Fitting a minibinder to a DUF86 domain-containing protein

The surface covered by the binder was a largely helical patch on a bacterial DUF86 domain-containing protein, where aromatic and aliphatic side chains lay among polar and charged ones. An 86-residue minibinder met it mainly with the strands of a sheet. Every structure and binding outcome here came from computation, and nothing was measured.

The target sequence was: MSIRHDRDLLEDIISSIEKIESYCEELNYSEFLNDSKTQDAIIRNKEIIGEAVSRVSIELKDNHPEIPWNNIKGTRNRLIHDYSGVNLDILWNIVKDDLPDLYLKITKIK

The binder started as: DYEELERLLERYGVEAIIIPIEDGYIVRYIKDDLVGFMQFRIENGRVTKGYIEVNSKNKRIAFYLEPNQSIEAVVKIFIEVIREVQ

Structure prediction before any mutation:
């Protein structure tokens, strides 16, 4: 029962990562910094991933300790650059590091 | 550590913003139209993975870092890429 629900959640995670990759296709860091619509779309899909991860069973999480389940929900940030903005550097790091890593690991789960 | 990374960047004359992340750092450099971004993770004093992207109006260089390098080695790479893109 929980294994079938977990599979639906994993598929949601995979789908959301693939959407983010599609949005960032051919987009460099400089272009990303100036594309507020793409930034918003990435944030929304990251939130979908975080929600899905929070609902994955403890059994599946325990069987896959290589996946950083607790860290995927978000990152505590210091706003270093300007006191009014979102820390876009953290968001870009998520896109370029955390999500590809998660994608590879999640797709290996049976 | 943060202070070591800061001293390394200052030594090479790179005024950058350092953002701590879990098990690593992000380094952002912006000067005029040049935008540099480096991120890397550290385990046991060694860089385990990372990413460099430096862009200007004329040139773009981006690649993933080879694993098992010192922090100083990856900082030097970042600086070399910044100078090449200029």
């Amino acid at each position: 029962m929980s294994i079938r629900h977990d599979r639906d959640l994993l598929e949601d995670i995979i789908s959301s990562i693939e959407k983010i990759e599609s949005y960032c296709e051919e987009l460099n860091y400089s272009e990303f910094l100036n594309d507020s619509k793409t930034q918003d779309a990435i944030i929304r899909n990251k939130e979908i991933i975080g929600e899905a991860v929070s609902r994955v069973s403890i059994e599946l999480k325990d069987n896959h300790p290589e996946i950083p389940w607790n860290n995927i929900k978000g990152t505590r940030n210091r706003l270093i650059h300007d006191y009014s903005g979102v820390n876009l550097d953290i968001l870009w790091n998520i896109v370029k590091d955390d999500l590809p890593d998660l994608y590879l690991k999640i797709t290996k789960i049976k | 550590d943060y202070e070591e990374l800061e001293r390394l960047l200052e030594r090479y004359g790179v005024e950058a913003i350092i953002i701590p992340i879990e098990d690593g750092y992000i380094v952002r450099y912006i000067k005029d139209d040049l935008v540099g971004f480096m991120q890397f993770r550290i385990e046991n004093g060694r860089v385990t993975k990372g990413y460099i992207e430096v862009n200007s109006k004329n040139k773009r260089i981006a690649f993933y870092l080879e694993p098992n390098q010192s922090i100083e080695a990856v900082v030097k790479i970042f600086i070399e890429v910044i100078r090449e893109v200029q």

In the starting model, the binder's Phe37 lay against the target's Tyr29, Asp89, Trp92 and Asn93. Around it, the binder's Arg28, Arg41 and Lys49 formed salt bridges with target aspartates, and its Glu53 reached the backbone of target Tyr29. A script chose the edits, all in the binder, and each design was built on and compared with the current lead, the best design up to that point.

The first design carried Y2F, and its predicted affinity for the target worsened. Tyr2, in the binder's first helix, had made no lasting contact with the target, yet removing its hydroxyl left the complex without a reliable model. The contacts did not explain this, and the starting design remained the lead.

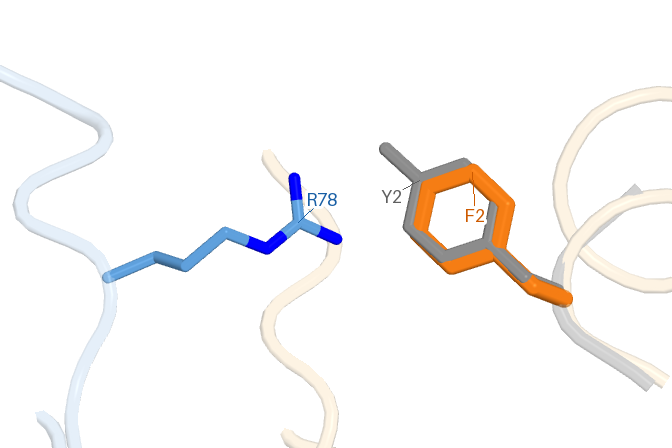
Y2F is overlaid on the earlier pose near target Arg78, with the old side chain in gray, the new one in orange and the target in blue. Dashes in these pictures mark polar contacts in a single prediction; a bond that most other predictions lack is treated as absent in the text.

With E53K, the computed change in binding was a decrease. Glu53, on the binder's fourth strand, had rested against the target's Asn28 and Tyr29 and hydrogen-bonded to the Tyr29 backbone. Lysine cannot accept a hydrogen bond as a carboxylate does, which may be why no dependable binding arrangement emerged.

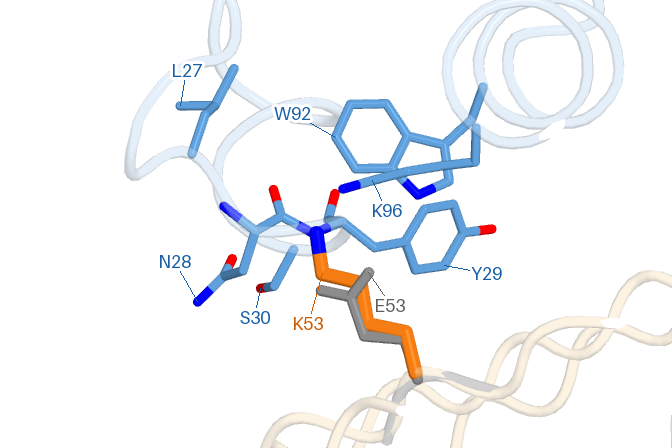
E53K is overlaid on the earlier pose beside target Asn28, Tyr29, Trp92 and Lys96.

For the binder carrying Q39F + R60H, association was predicted to be strongly favored over the current lead. On the third strand, Gln39 had touched only the target's Asn93, whereas phenylalanine extended across Lys96 and Asp97 as well. His60, on the fifth strand, kept the arginine's contact with target Asn28, and the binder's Asn55 gained a hydrogen bond to the backbone of target Ser30. A ring can lie along the carbon portions of polar side chains, so Phe39 offered a plausible explanation, though neither edit was tested alone. Both were carried forward.

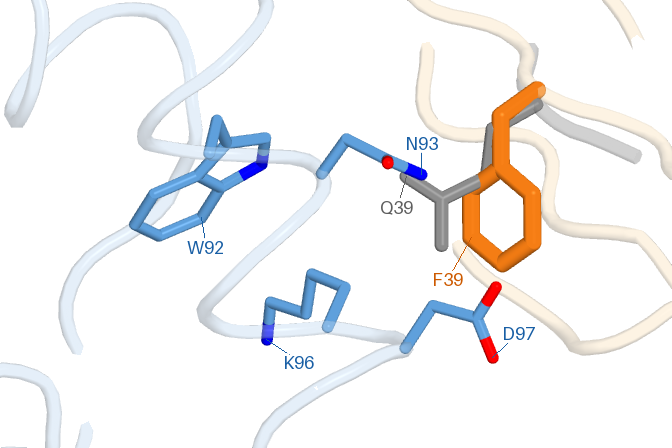
Q39F is shown with target Trp92, Asn93, Lys96 and Asp97.

Carrying F37I + E53R, the binder was greatly impaired in predicted binding, and it could not be placed with confidence. Isoleucine removed the broad third-strand ring that had spanned the target's Tyr29, Asp89, Trp92 and Asn93. Arginine replaced a glutamate that, in this lead, hydrogen-bonded to both the Tyr29 backbone and Trp92. Either loss could have been responsible.

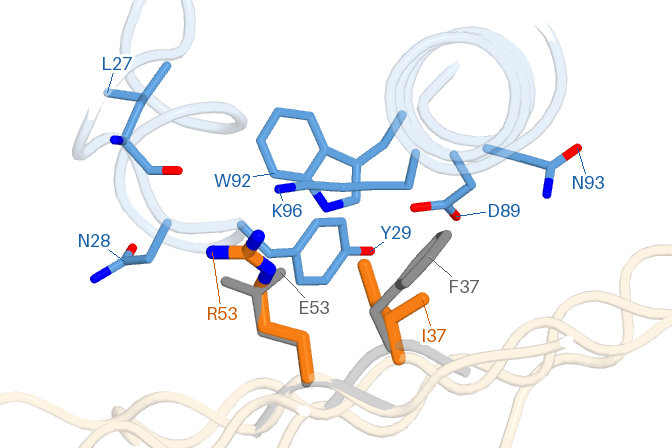
F37I + E53R is overlaid on the earlier pose among target Asn28, Tyr29, Asp89, Trp92 and Asn93.

Next came I21N + K49S, and modelled affinity worsened sharply. Ile21, on the first strand, had only grazed the target's Asn93, while Lys49, on the fourth, had lain against target Asp97 and formed a salt bridge with it. Serine is short and uncharged, and asparagine put a polar group in place of a hydrophobic one. No credible complex was obtained, so the two effects could not be separated.

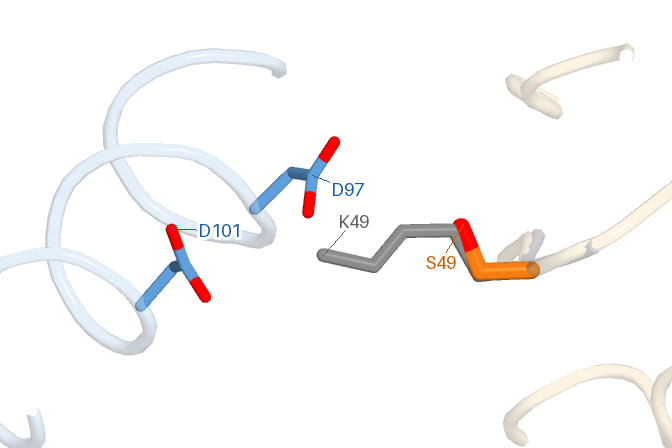
K49S is overlaid on the earlier pose near target Asp97 and Asp101.

R41N produced essentially no change in computed binding. Arg41, on the third strand, had formed salt bridges with the target's Asp97 and Asp98, and asparagine offered a hydrogen bond to Asp97 instead. The bond from binder Asn55 to the target's Ser30 backbone also disappeared. Those salt bridges seemed dispensable, perhaps because water competes well for exposed charges. The lead kept its arginine.

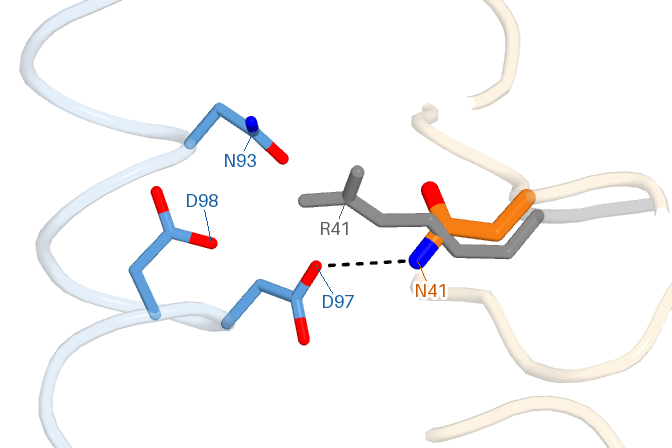
R41N is shown with target Asn93, Asp97 and Asp98.

For the binder with G36P + F39M, association was predicted to be heavily disfavored relative to the current lead, and no trustworthy placement was found. Gly36 had just brushed the target's Tyr29, but it sat within the third strand, where proline removes a backbone hydrogen-bond donor and can distort a sheet. Methionine meanwhile replaced the flat ring over target Asn93, Lys96 and Asp97 with a flexible chain. The cost could have come from the fold, the interface or both.

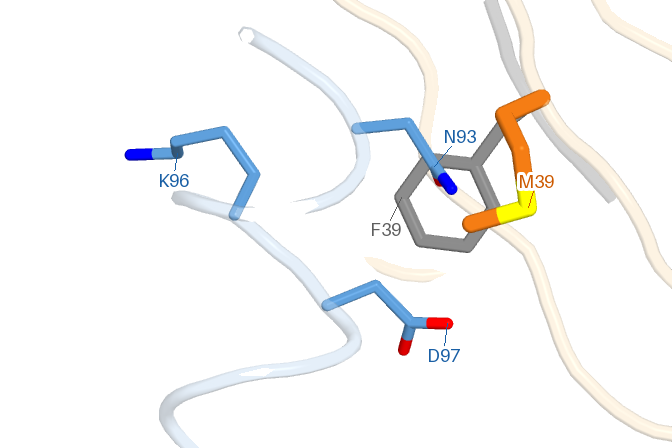
F39M is shown with target Asn93, Lys96 and Asp97.

Carrying I21L, the binder was about unchanged in expected binding. Leucine skimmed the target's Asn93 just as isoleucine had. Binder Glu22 lost a hydrogen bond to target Asn71, and binder Lys49 no longer nestled against Asp97, at no evident cost. A similarly sized hydrophobic residue was apparently acceptable here, but the edit was not kept.

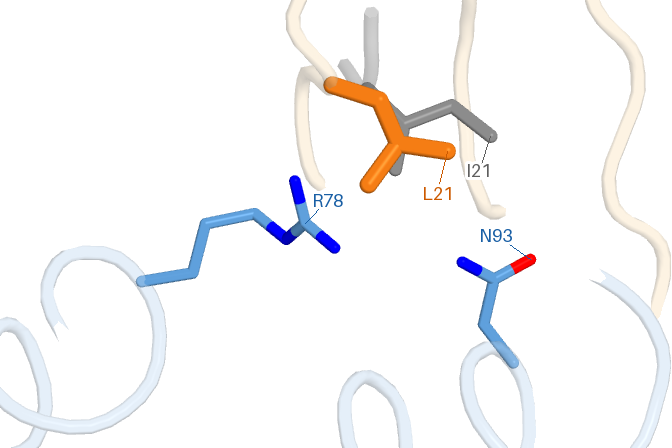
I21L is shown near target Arg78 and Asn93.

Then came N55V, and predicted affinity improved. Asn55, on the fourth strand, had touched the target's Asn28 and Ser30 and hydrogen-bonded to the Ser30 backbone. Valine retained the contact with both residues and gave up the bond. Its compact, branched shape suits a strand, and it is easier to strip of water than an amide, either of which may have outweighed that loss. This design became the current lead.

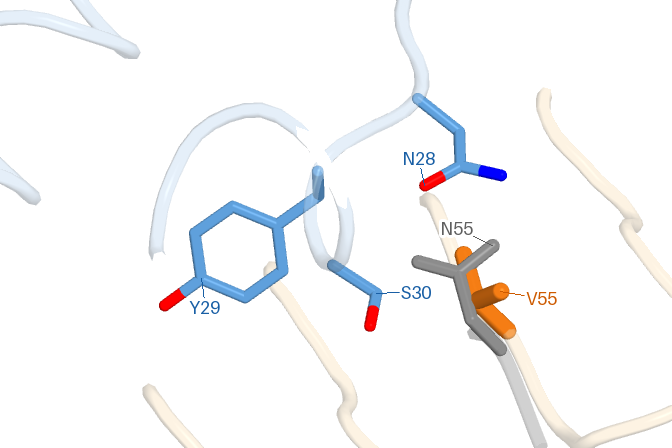
N55V is shown with target Asn28, Tyr29 and Ser30.

With I26Q + F39N, the computed change was a large decrease in binding. Ile26, on the second strand, had sat against the target's Asp89, Ile90 and Asn93, next to the stretch from Asn93 to Asp97 covered by Phe39. Both hydrophobic side chains became amides, and the complex could no longer be modelled reliably. Polar as this patch was, it seemed to prefer nonpolar cover at one or both positions.

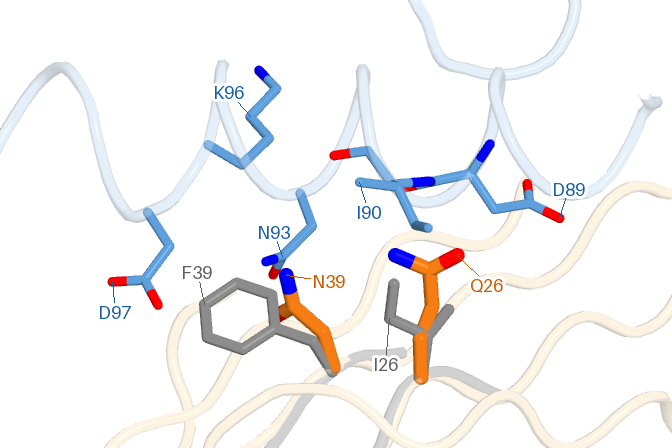
I26Q + F39N is overlaid on the earlier pose with target Asp89, Ile90, Asn93, Lys96 and Asp97.

For the binder carrying E53A, modelled association was strongly disfavored relative to the current lead, with no convincing bound arrangement. Alanine could not reproduce the glutamate's hydrogen bonds to the target's Tyr29 backbone and Trp92, or its reach along Asn28. Since this edit added neither bulk nor positive charge, it suggested that E53K had also suffered from losing the glutamate itself.

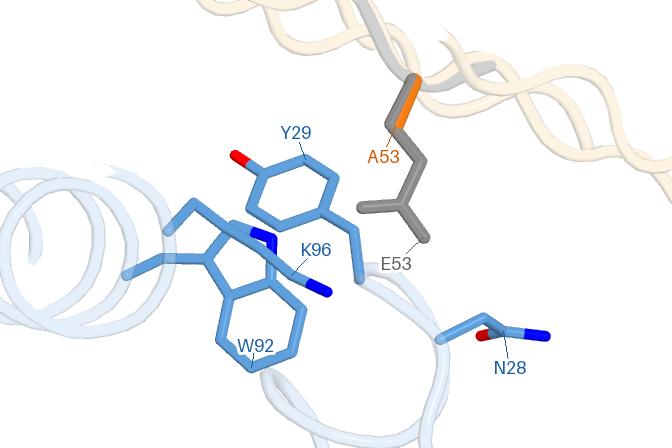
E53A is overlaid on the earlier pose beside target Asn28, Tyr29, Trp92 and Lys96.

Carrying F39W + K76R, the binder was impaired in predicted binding. Tryptophan still met the target's Asn93 and Asp97 but lost Lys96, and binder Lys49 stopped lying against Asp97. Position 76, in the binder's second helix, had no persistent target contact with either side chain. A poorer fit of the larger ring was the likelier explanation, although it was not isolated.

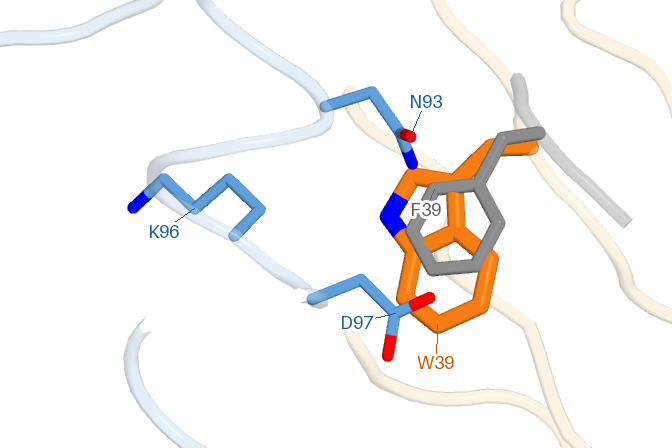
F39W is shown with target Asn93, Lys96 and Asp97.

R28E + E53K followed, and computed affinity worsened greatly, leaving the binder's placement uncertain. Arg28, on the second strand, had leaned on the target's Tyr29 and Asp89 and formed a salt bridge with the latter, which glutamate would be expected to repel. Lysine again removed the hydrogen-bond acceptor at binder position 53. Because E53K had already been unfavorable alone, the share of R28E was unclear.

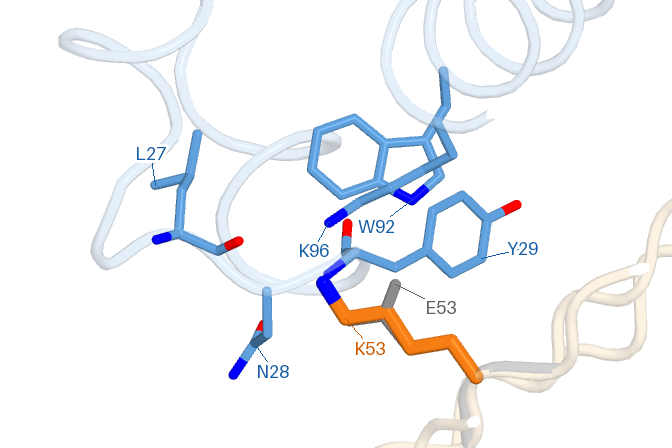
E53K is overlaid on the earlier pose near target Asn28, Tyr29, Trp92 and Lys96.

For S70T, the predicted change in binding was negligible. This binder loop position stayed clear of the target as either serine or threonine, so the added methyl group had no target surface to cover. The lead stayed as it was.

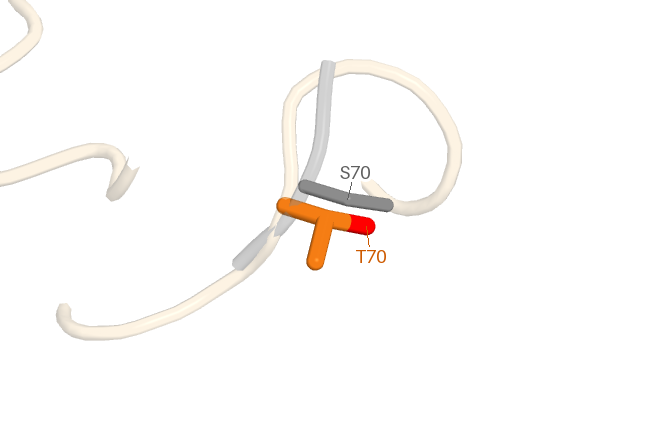
S70T is shown with no target residue close enough to be drawn.

For the binder with K49R, predicted association was on par with the current lead. Arginine lay against the target's Asp97 and formed a salt bridge with it, as lysine had. Either long, positive side chain seemed to serve, and lysine was retained.

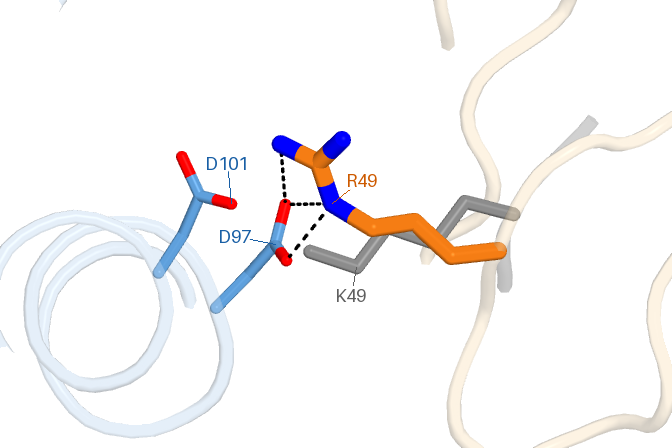
K49R is shown with target Asp97 and Asp101.

Carrying G24L + R46L, the binder was improved in modelled binding. Gly24, on the second strand, had made no regular contact, but leucine reached the target's Arg76 and Asn93. Binder Ile21 now met target Arg76 and Ile90 too. In exchange, binder Ile19 left Ile90, Glu22 lost its bond to target Asn71, and Arg41 came near the like charge of Arg76. Position 46, on the fourth strand, remained out of contact. The wider hydrophobic cover around Leu24 was a plausible cause, but an indirect contribution from Leu46 could not be excluded. Both edits entered the lead.

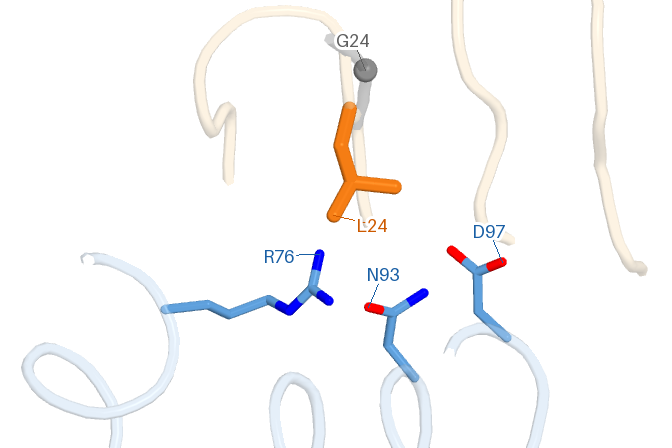
G24L is shown with target Arg76, Asn93 and Asp97.

The next design carried R28V, and predicted affinity worsened steeply. In this lead, Arg28 had hydrogen-bonded to the target's Tyr29 while lying along Asp89 and pairing with its charge. Valine had neither the length nor the polar tip to do this, and no reliable complex was found. Unlike the arginine at binder position 41, this one appeared hard to spare.

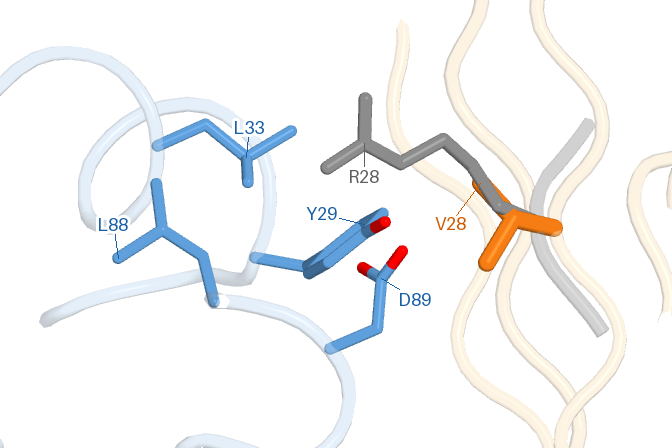
R28V is overlaid on the earlier pose near target Tyr29, Leu33, Leu88 and Asp89.

With I21V + V55Y, the computed change was a large decrease in binding. Ile21 had by now settled against the target's Arg76, Leu79 and Ile90, and the shorter valine lost those contacts. Tyr55 kept target Asn28 and Ser30, reached Tyr29, and hydrogen-bonded to Ser30, including its backbone. Binder Arg28, however, traded its hydrogen bond to Tyr29 for simple contact. The new bonds did not compensate, whether the trouble lay in the smaller residue at 21, the bulkier one at 55, or both.

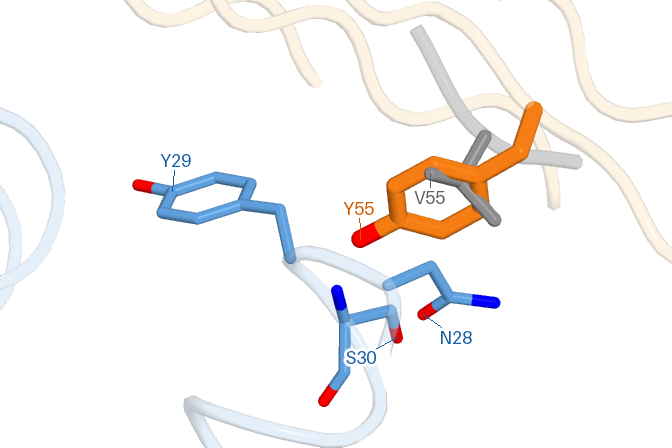
V55Y is shown with target Asn28, Tyr29 and Ser30.

For the binder carrying F39G + Y51F, association was predicted to be strongly disfavored relative to the current lead. Glycine gave up the ring's hold on the target's Asn93, Lys96 and Asp97. On the fourth strand, Tyr51 had rested on Lys96, whereas phenylalanine only grazed Trp92 and Asn93. Elsewhere, binder Ile21 lost target Arg76, Ile26 lost Asn93, and Arg28 lost its hydrogen bond to Tyr29. The interface appeared to have loosened broadly, though neither edit could be blamed alone.

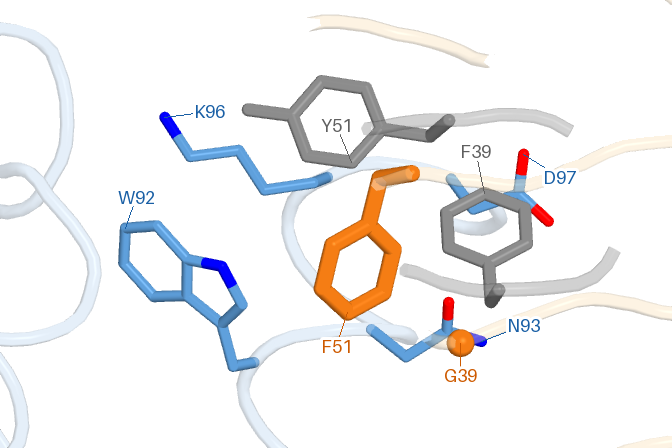
F39G + Y51F is shown with target Trp92, Asn93, Lys96 and Asp97.

The best design overall carried G24L + Q39F + R46L + N55V + R60H. It had a confidently modelled interface and was predicted to bind far better than the starting design.

Its sequence was: DYEELERLLERYGVEAIIIPIEDLYIVRYIKDDLVGFMFFRIENGLVTKGYIEVVSKNKHIAFYLEPNQSIEAVVKIFIEVIREVQ

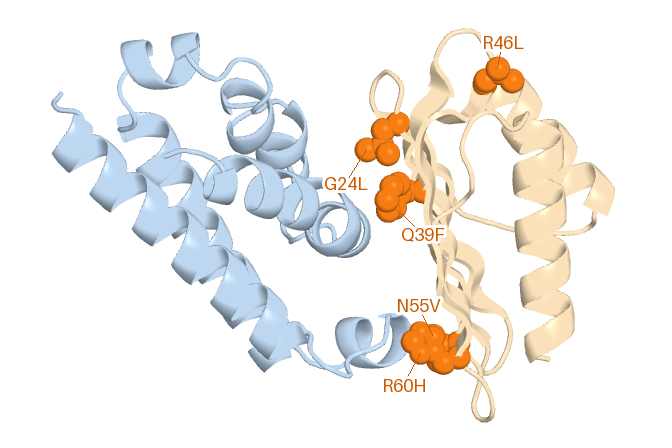
The final complex is shown with the target in pale blue, the binder in pale orange and the side chains that differ from the start as orange spheres.

Taken together, the predictions favored a hydrophobic sheet face held by particular polar side chains. The clearest preferences, each supported by single edits, were for the binder's Glu53, accepting hydrogen bonds from the target's Tyr29 backbone and Trp92, and its Arg28, engaging Tyr29 and Asp89. Between those anchors, the favored designs had phenylalanine at binder position 37 against Tyr29 and Trp92, and at 39 across Asn93, Lys96 and Asp97, with Tyr51 also on Lys96. Aliphatic side chains at binder positions 21, 24 and 26 covered the target's Arg76, Leu79, Ile90 and Asn93. Support for these aromatic and aliphatic choices came mostly from paired edits and was less certain.

At the margins, the predictions preferred valine to asparagine at binder position 55, accepted lysine or arginine at 49, and tolerated asparagine at 41. They argued against removing or reversing the charges at 28 and 53 and, more tentatively, against shrinking the hydrophobic contacts or making them polar, enlarging 39 or 55, or putting proline within the third strand. On this target, the models rewarded close nonpolar cover around those anchors more consistently than additional hydrogen bonds.